# Nanobody substitutions against a Chloroflexota metal-binding protein

The target was a metal-binding protein from Chloroflexota, or possibly one domain of it.

Target sequence: MRLGRKVSLGILGILFLIGCQGSSPSAQQGSPLAKEVVTVYRTPRCGCCGEYIRYLRDHDVAVHVIEQDDLTPLKQQWGIPESMRSCHTSRVGPYVVEGHVPLEAIARLLKERPNARGIALPGMPPGSPGMGGSRAGPLTIYLLTADGQARPWMEW

Starting nanobody (VHH), numbered sequentially like the target: DVQLQESGGGSVQAGGSLTLSCTASGLDANEYDMGWYRQAPGKERELIATILYDGIPLYKDSVQGRFIITRDNTGDNTKSTVTLQMNRLKPEDTAVYYCNTFNVRRPENTWGQGTRVTVSS

Co-folded model of the target and the binder:
Amino acid sequence: MRLGRKVSLGILGILFLIGCQGSSPSAQQGSPLAKEVVTVYRTPRCGCCGEYIRYLRDHDVAVHVIEQDDLTPLKQQWGIPESMRSCHTSRVGPYVVEGHVPLEAIARLLKERPNARGIALPGMPPGSPGMGGSRAGPLTIYLLTADGQARPWMEW
Amino acid sequence: DVQLQESGGGSVQAGGSLTLSCTASGLDANEYDMGWYRQAPGKERELIATILYDGIPLYKDSVQGRFIITRDNTGDNTKSTVTLQMNRLKPEDTAVYYCNTFNVRRPENTWGQGTRVTVSS
């Protein structure tokens, strides 16, 4: 029955508490993700794809997985520029989510609901969700415009 | 294999409206995105509107707010009908419109034969 001395409380009391609340969006009630299923398209033996799926599920996001041997036709159909591509791609509501996109960006996407194809985090940057290592600096998340272009949209 | 039946189209004056319809059969509707592309003479075929197997639409910027895509599946999901309501038509909308299905599990497009839409000034 010890308060446990909330050593985190001693630092800034509320800040780590608030940081925990705001660290990563989840499918909790009231979140834009609560009503969404993330469909992840992956190749069968992709380890980082599996880690991204685990990241989503660890945050209580409903995930549907579709395996395909080659994602290139899917990415072409969905207008994902080659420069924006990663090892996997996802759908959330009307949107494409290309690569290891953090839930903060997906939550913003679902809140703002732009007329766009979706968002992308190109490649497999260290420290992105489902990838090992640490971020060397902010990661740029791009908006995939309805006309097939990509432009910077969010720093994570 | 997937079979597509298109209907609608024709000629209208600028500011008018048209409705296109496409019924896909020979499929499991839960596995297909559906939508409309168009091709003007000498241009590449371009996406106009798509609607996912879960019923959520996406539009090209130039038609956003003017075109409405809807999708209705039979209760057994063996047929899917998409409807494109085109409002406030402009001469720039003149094209052949193609119904499209895309298999999300086995990526492959199926195309309708095309429906001409002519918008006169």

All structures here, and all gains, losses and ties, were computed rather than measured.

## CDR2 and CDR3 at the target's loops and helix

The first candidate combined I56W in CDR2 with R105L in CDR3, and it was expected to be a stronger binder than the starting design. I56 had rested on the target's loop residues G93 and P94, whereas the larger tryptophan kept P94 and reached target R113. At binder position 105, both arginine and leucine only grazed target I66 and Q68. The extra ring surface or the loss of a charge may have helped, but their effects could not be separated. This became the best design so far.

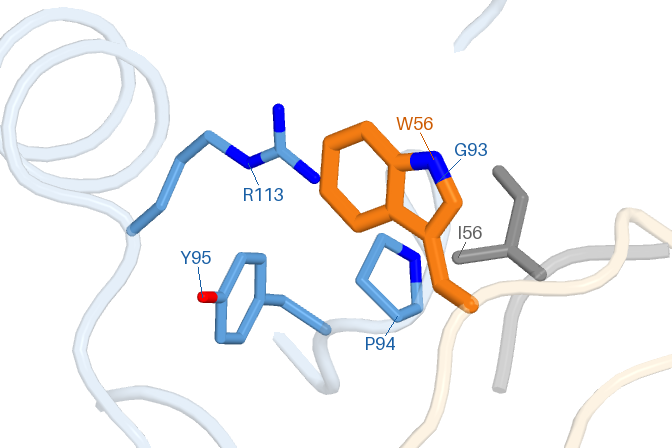
I56W beside target G93, P94 and R113, with the old side chain in gray, the new one in orange and target residues in blue. Here and below, any dashes link polar atoms that lie close in one sampled model; only those that persist from model to model count as bonds in the text.

F102W, in CDR3, was computed to be highly unfavorable. The phenylalanine had lain against L74, Q77 and W78 on a target helix, and with tryptophan no reliable complex was predicted. The bulkier double ring probably did not fit there, and F102 stayed.

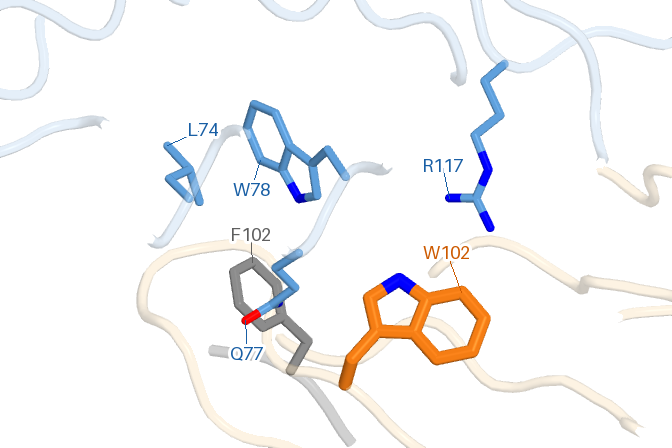
F102W with target L74, Q77, W78 and R117.

Next came D54V in CDR2 with N109V in CDR3, a pair that was inferior by the score and was dropped. D54 had no consistent target partner, but N109 had hydrogen-bonded to target Q77, which a valine side chain cannot do. That loss was a possible cause, although the candidate's placement was too uncertain to show it.

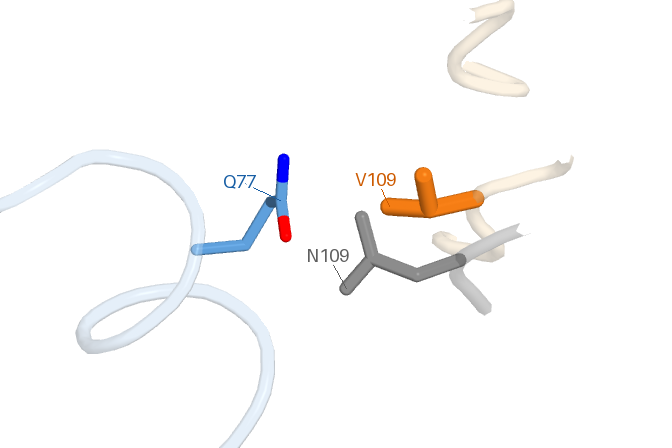
N109V next to target Q77.

A candidate carrying L52V and Y59L in CDR2 and N109G in CDR3 was predicted to be strongly deleterious, and was discarded. L52 had touched target P94, the backbone of Y59 had bonded to target N115, and N109 had bonded to target Q77. No dependable binding mode emerged. Valine shortened one contacting side chain and glycine removed another, so several explanations remained open.

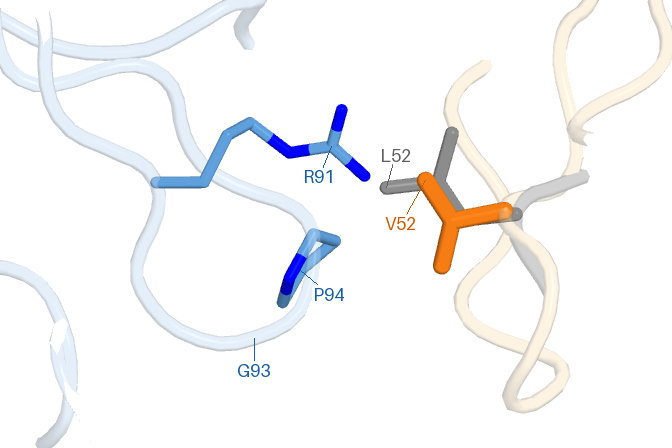
L52V near target R91, G93 and P94, with the variant overlaid on the earlier design's pose.

The combination of W56G, L58Q and L105D was expected to be a much weaker binder than the best design so far. W56 and its CDR2 neighbor L58 had together covered target P94, R113, N115, A116, R117 and A146, while L105 made only light contact. Replacing three hydrophobic side chains with glycine, an amide and an acid left no convincing complex, perhaps because too much nonpolar surface went at once. None was kept.

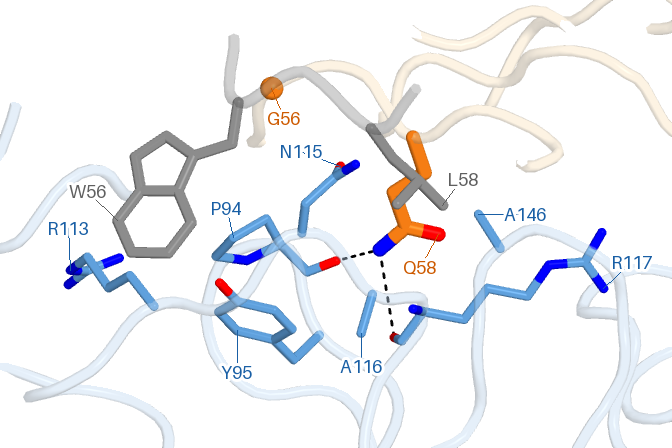
L58Q and W56G among target P94, R113, N115, A116, R117 and A146.

On its own, L105N was computed to be unfavorable. Leucine had merely brushed I66 and Q68 on a target strand, yet the asparagine candidate could not be placed with confidence. Such sparse contacts did not explain the result, and leucine was retained.

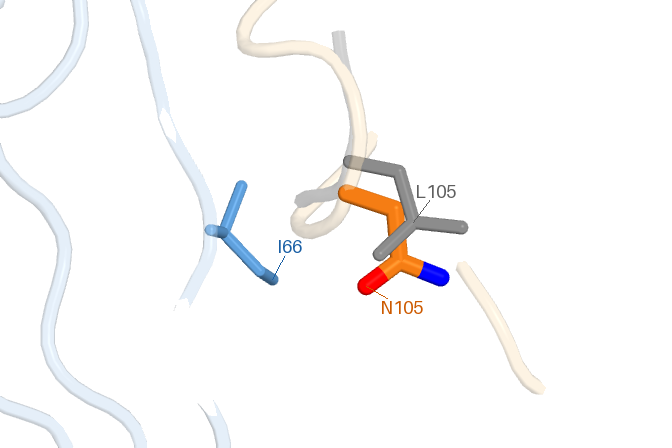
L105N beside target I66.

W56Y was inferior by the score. Tyrosine preserved an aromatic ring where tryptophan had met target P94 and R113, but the modelled docking became uncertain. Its smaller ring and exposed hydroxyl may have suited that patch less well, so W56 remained.

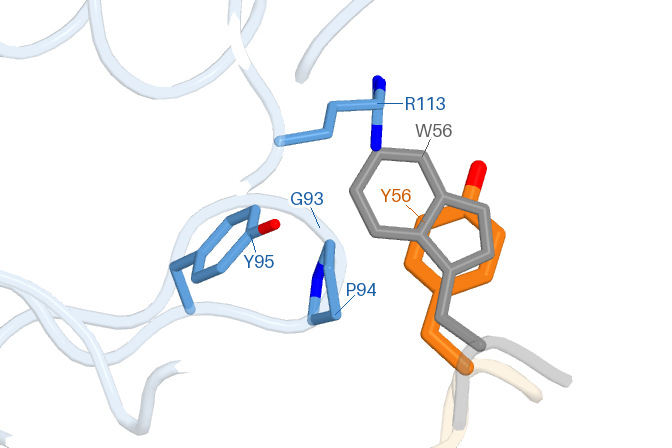
W56Y with target G93, P94, Y95 and R113.

## The target's strands and the region around R117

L58N in CDR2, together with V104F and P107V in CDR3, was predicted to be beneficial, and the candidate became the best design so far. The nanobody shifted on the target. N58 kept only target R117 from leucine's broader patch. F104 preserved valine's backbone hydrogen bond to target Y41 and added packing against target R91, a natural pairing of an aromatic ring with arginine. V107 lay on target I66 and Q68, where proline had touched Q68 and L74.

Elsewhere, binder D33 gained a hydrogen bond to target W78, framework L47 met target Q77, and W56 traded target R113 for N115. Binder L52 left target P94, and Y59 lost its bond to target N115. With so much rearranged, no single substitution could take the credit.

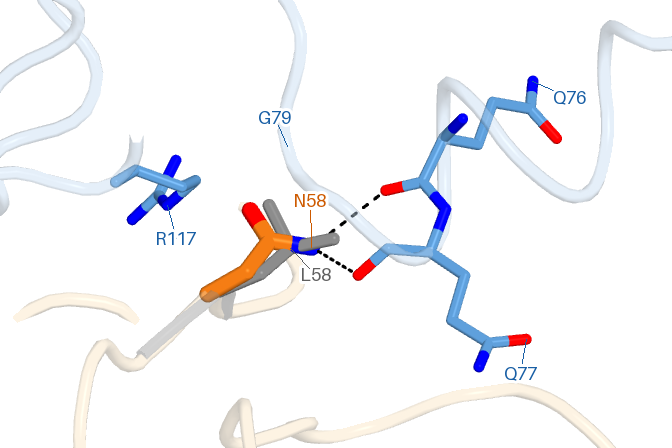
L58N near target Q76, Q77, G79 and R117, with the old binder overlaid on the new pose.

Pairing L52K with L105F was computed to be very unfavorable, and both were rejected. L52 now leaned on target R117, and L105 skimmed the strand residues T39, Y41, H64 and I66 of the target. The candidate had no trustworthy pose. A lysine beside arginine could have brought charge repulsion, though the larger ring at 105 might also have interfered.

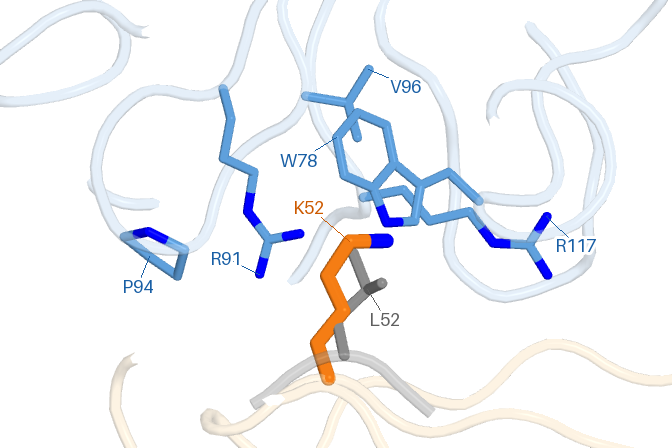
L52K among target W78, R91, P94, V96 and R117.

The next candidate joined D28T in CDR1 with W56I, a return to the starting residue, and was expected to be a stronger binder. Neither residue at binder position 28 had a stable target contact. Tryptophan had touched target N115 and A116, and isoleucine extended this to R117 and A146, although binder L47 lost target Q77. The compact side chain seemed to suit the shifted pose, but D28T may have contributed. Both were carried forward.

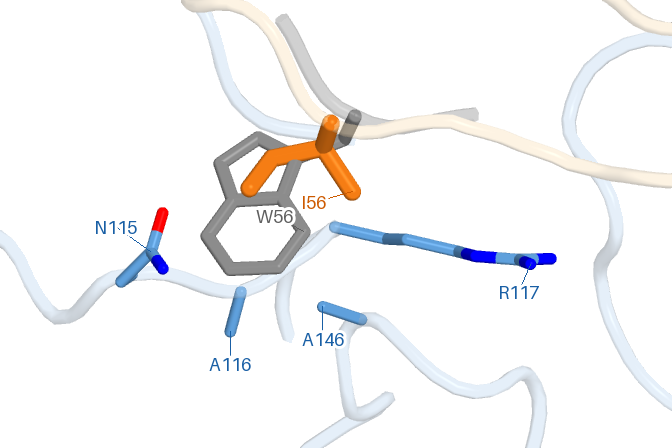
W56I against target N115, A116, R117 and A146.

F104V with L105E was far inferior by the score and was set aside. Valine gave up the backbone bond to target Y41 and the packing on target R91, leaving only glancing contacts. Glutamate did form a hydrogen bond to target H64, but the pose moved: binder T50 lost its bond to the backbone of target Q77, and binder I56 exchanged target A146 for P94. One new polar contact apparently could not offset these losses.

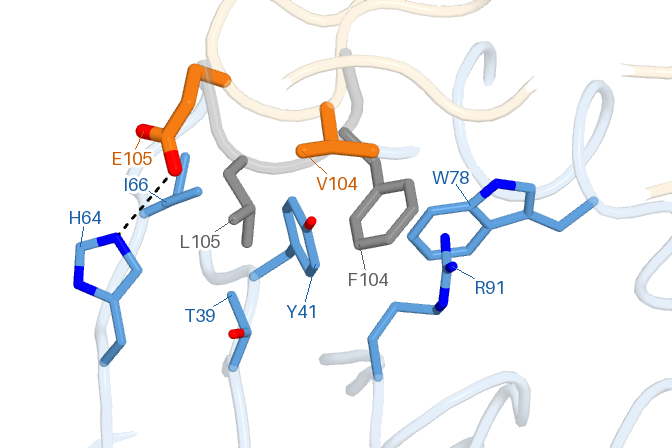
F104V and L105E with target T39, Y41, H64, I66, W78 and R91.

## The target's helix and neighboring surfaces

F102L was predicted to be beneficial, giving a new best design so far. Phenylalanine had pressed on target L74 and Q77, while leucine touched these and W78 only lightly. The added contacts appeared nearby: framework Y37 hydrogen-bonded to target Q77, and binder V107 reached target Y41 and L74. Considered alongside F102W, this suggested that a smaller hydrophobic residue let its neighbors settle closer.

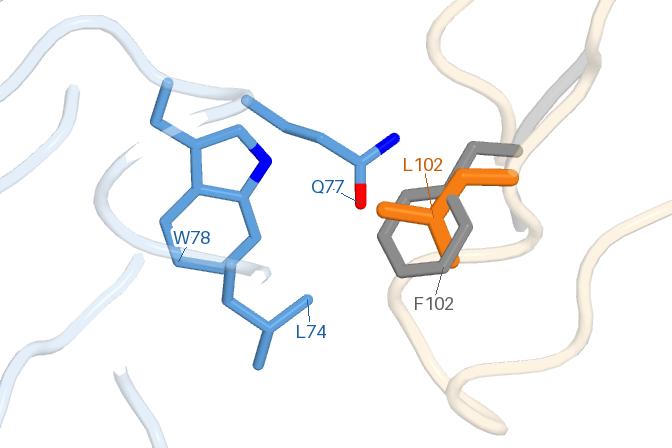
F102L beside target L74, Q77 and W78.

With L52T, the nanobody was expected to be a far weaker binder. Leucine had packed against target R117, and threonine yielded no credible complex. Being shorter and more polar, it probably could not supply the same packing. This fitted the earlier valine and lysine candidates, though those carried other substitutions too. L52 stayed.

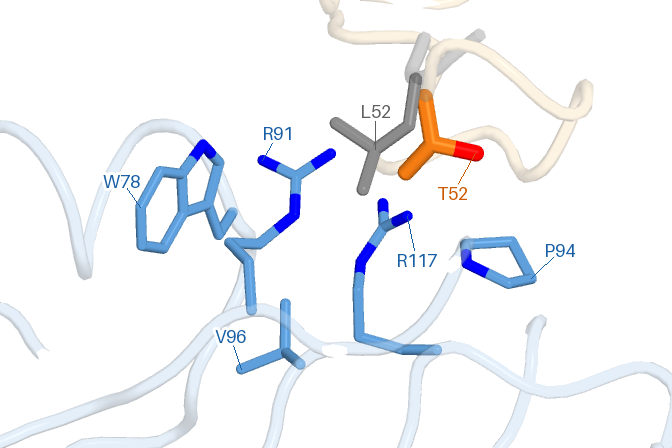
L52T near target W78, R91, P94 and R117, with the variant overlaid on the earlier design's pose.

Y53I, in CDR2, was superior by the score and was adopted. Tyrosine had rested on target P94, whereas isoleucine made only faint contact with target R91, G93 and P94. The contacts offered no clear reason for the gain.

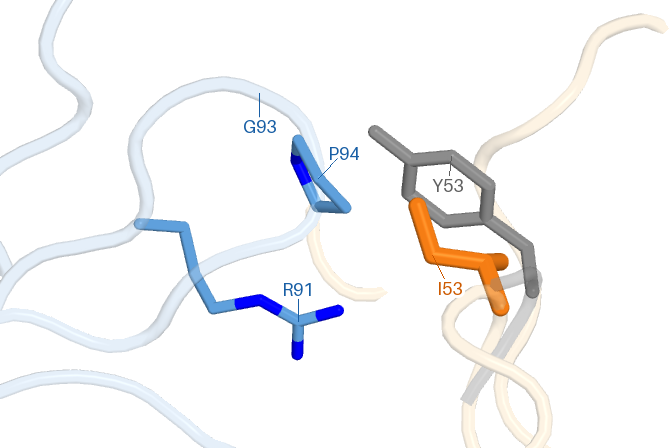
Y53I with target R91, G93 and P94.

Together, L102H and V107T were computed to be strongly unfavorable, so neither was kept. L102, by now seated on target L74 and W78, gave way to a histidine that packed only on Q77. V107 had spanned target Y41, I66, Q68 and L74, but threonine retained just Q68. Binder N100 also lost its hydrogen bond to target Q77, while I53 gained packing on target P94. Because threonine is about the size of valine, the losses pointed to a dislike of polarity on this largely hydrophobic surface, though the two substitutions were not separated.

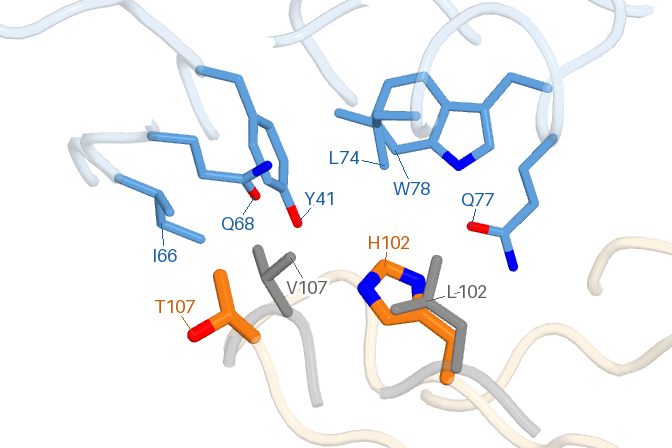
V107T and L102H with target Y41, I66, Q68, L74, Q77 and W78.

D33N in CDR1 with F104R in CDR3 was predicted to be severely deleterious and was discarded. D33 had formed a salt bridge with target R91 and a hydrogen bond to target W78, while F104 packed on that same arginine and bonded through its backbone to target Y41. No reliable pose was found. Removing a negative charge and adding a positive one around R91 plausibly turned attraction into repulsion.

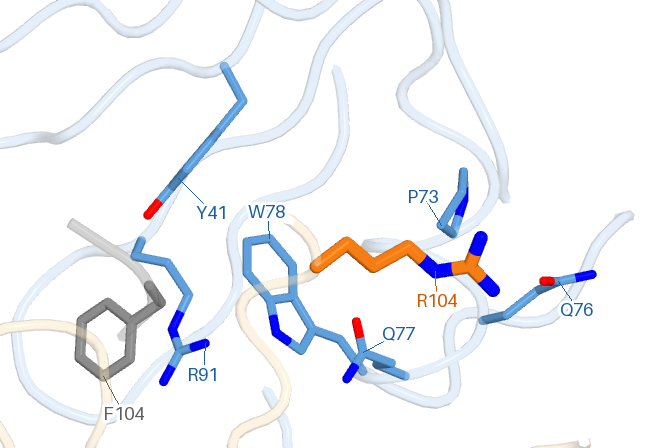
F104R near target Y41, W78 and R91, with the variant overlaid on the earlier design's pose.

I56T was much inferior by the score, and isoleucine remained. I56 had packed on target A116, R117 and A146, with a backbone hydrogen bond to R117. Threonine could in principle make that bond, yet its complex was uncertain, which suggested that the larger nonpolar side chain mattered.

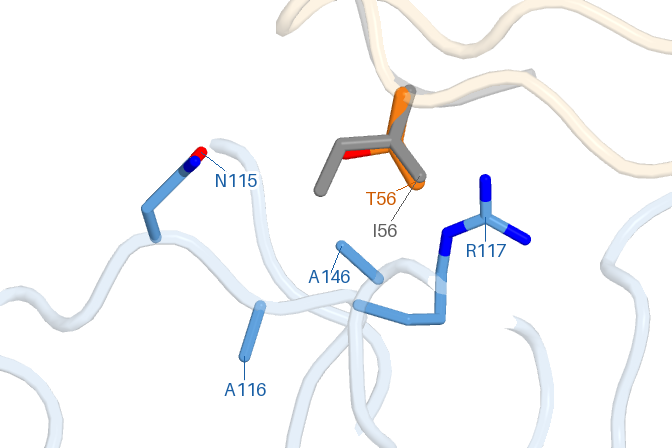
I56T near target N115, A116, R117 and A146, with the variant overlaid on the earlier design's pose.

## The interface as a whole

The best design overall carried D28T, Y53I, L58N, F102L, V104F, R105L and P107V. It was expected to be a much stronger binder than the starting nanobody, and its interface was predicted with confidence.

Final sequence: DVQLQESGGGSVQAGGSLTLSCTASGLTANEYDMGWYRQAPGKERELIATILIDGIPNYKDSVQGRFIITRDNTGDNTKSTVTLQMNRLKPEDTAVYYCNTLNFLRVENTWGQGTRVTVSS

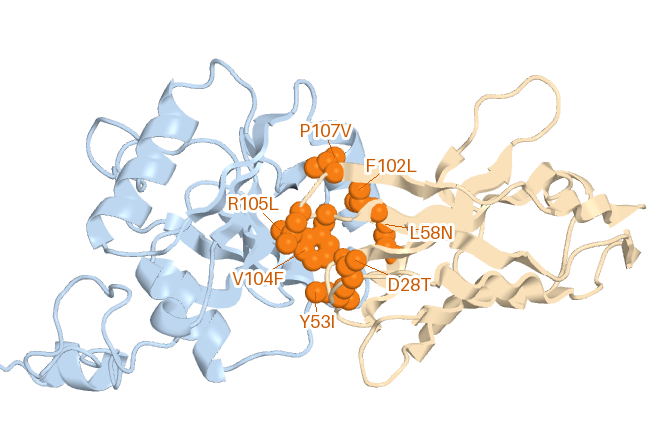
The whole final complex, with the target in pale blue, the binder in pale orange and side chains that differ from the start as orange spheres.

The predictions favored hydrophobic side chains of well-matched size in CDR3: L102 on target L74 and W78, V107 across target Y41, I66, Q68 and L74, and L105 on target T39. Around target R91, they favored an acid at binder position 33 and an aromatic ring at 104. In CDR2, they favored aliphatic residues, with L52 on target W78 and R117, and I56 on target A116, R117 and A146. Binder D54 added a salt bridge to target R117.

The target's helix also offered polar partners. Binder Y37 and N100 hydrogen-bonded to target Q77, while T50 and N58 bonded to the backbone of target Q77 and Q76, respectively. These bonds were features of the final model, not individually tested.

Single substitutions argued against tryptophan at binder position 102, threonine at 52 or 56, and asparagine at 105. Less directly, combined substitutions argued against polar residues at 102 and 107 and positive charges facing target R91 or R117. Overall, the predictions favored compact nonpolar packing supported by hydrogen bonds to the helix, with acidic partners for the target's two arginines.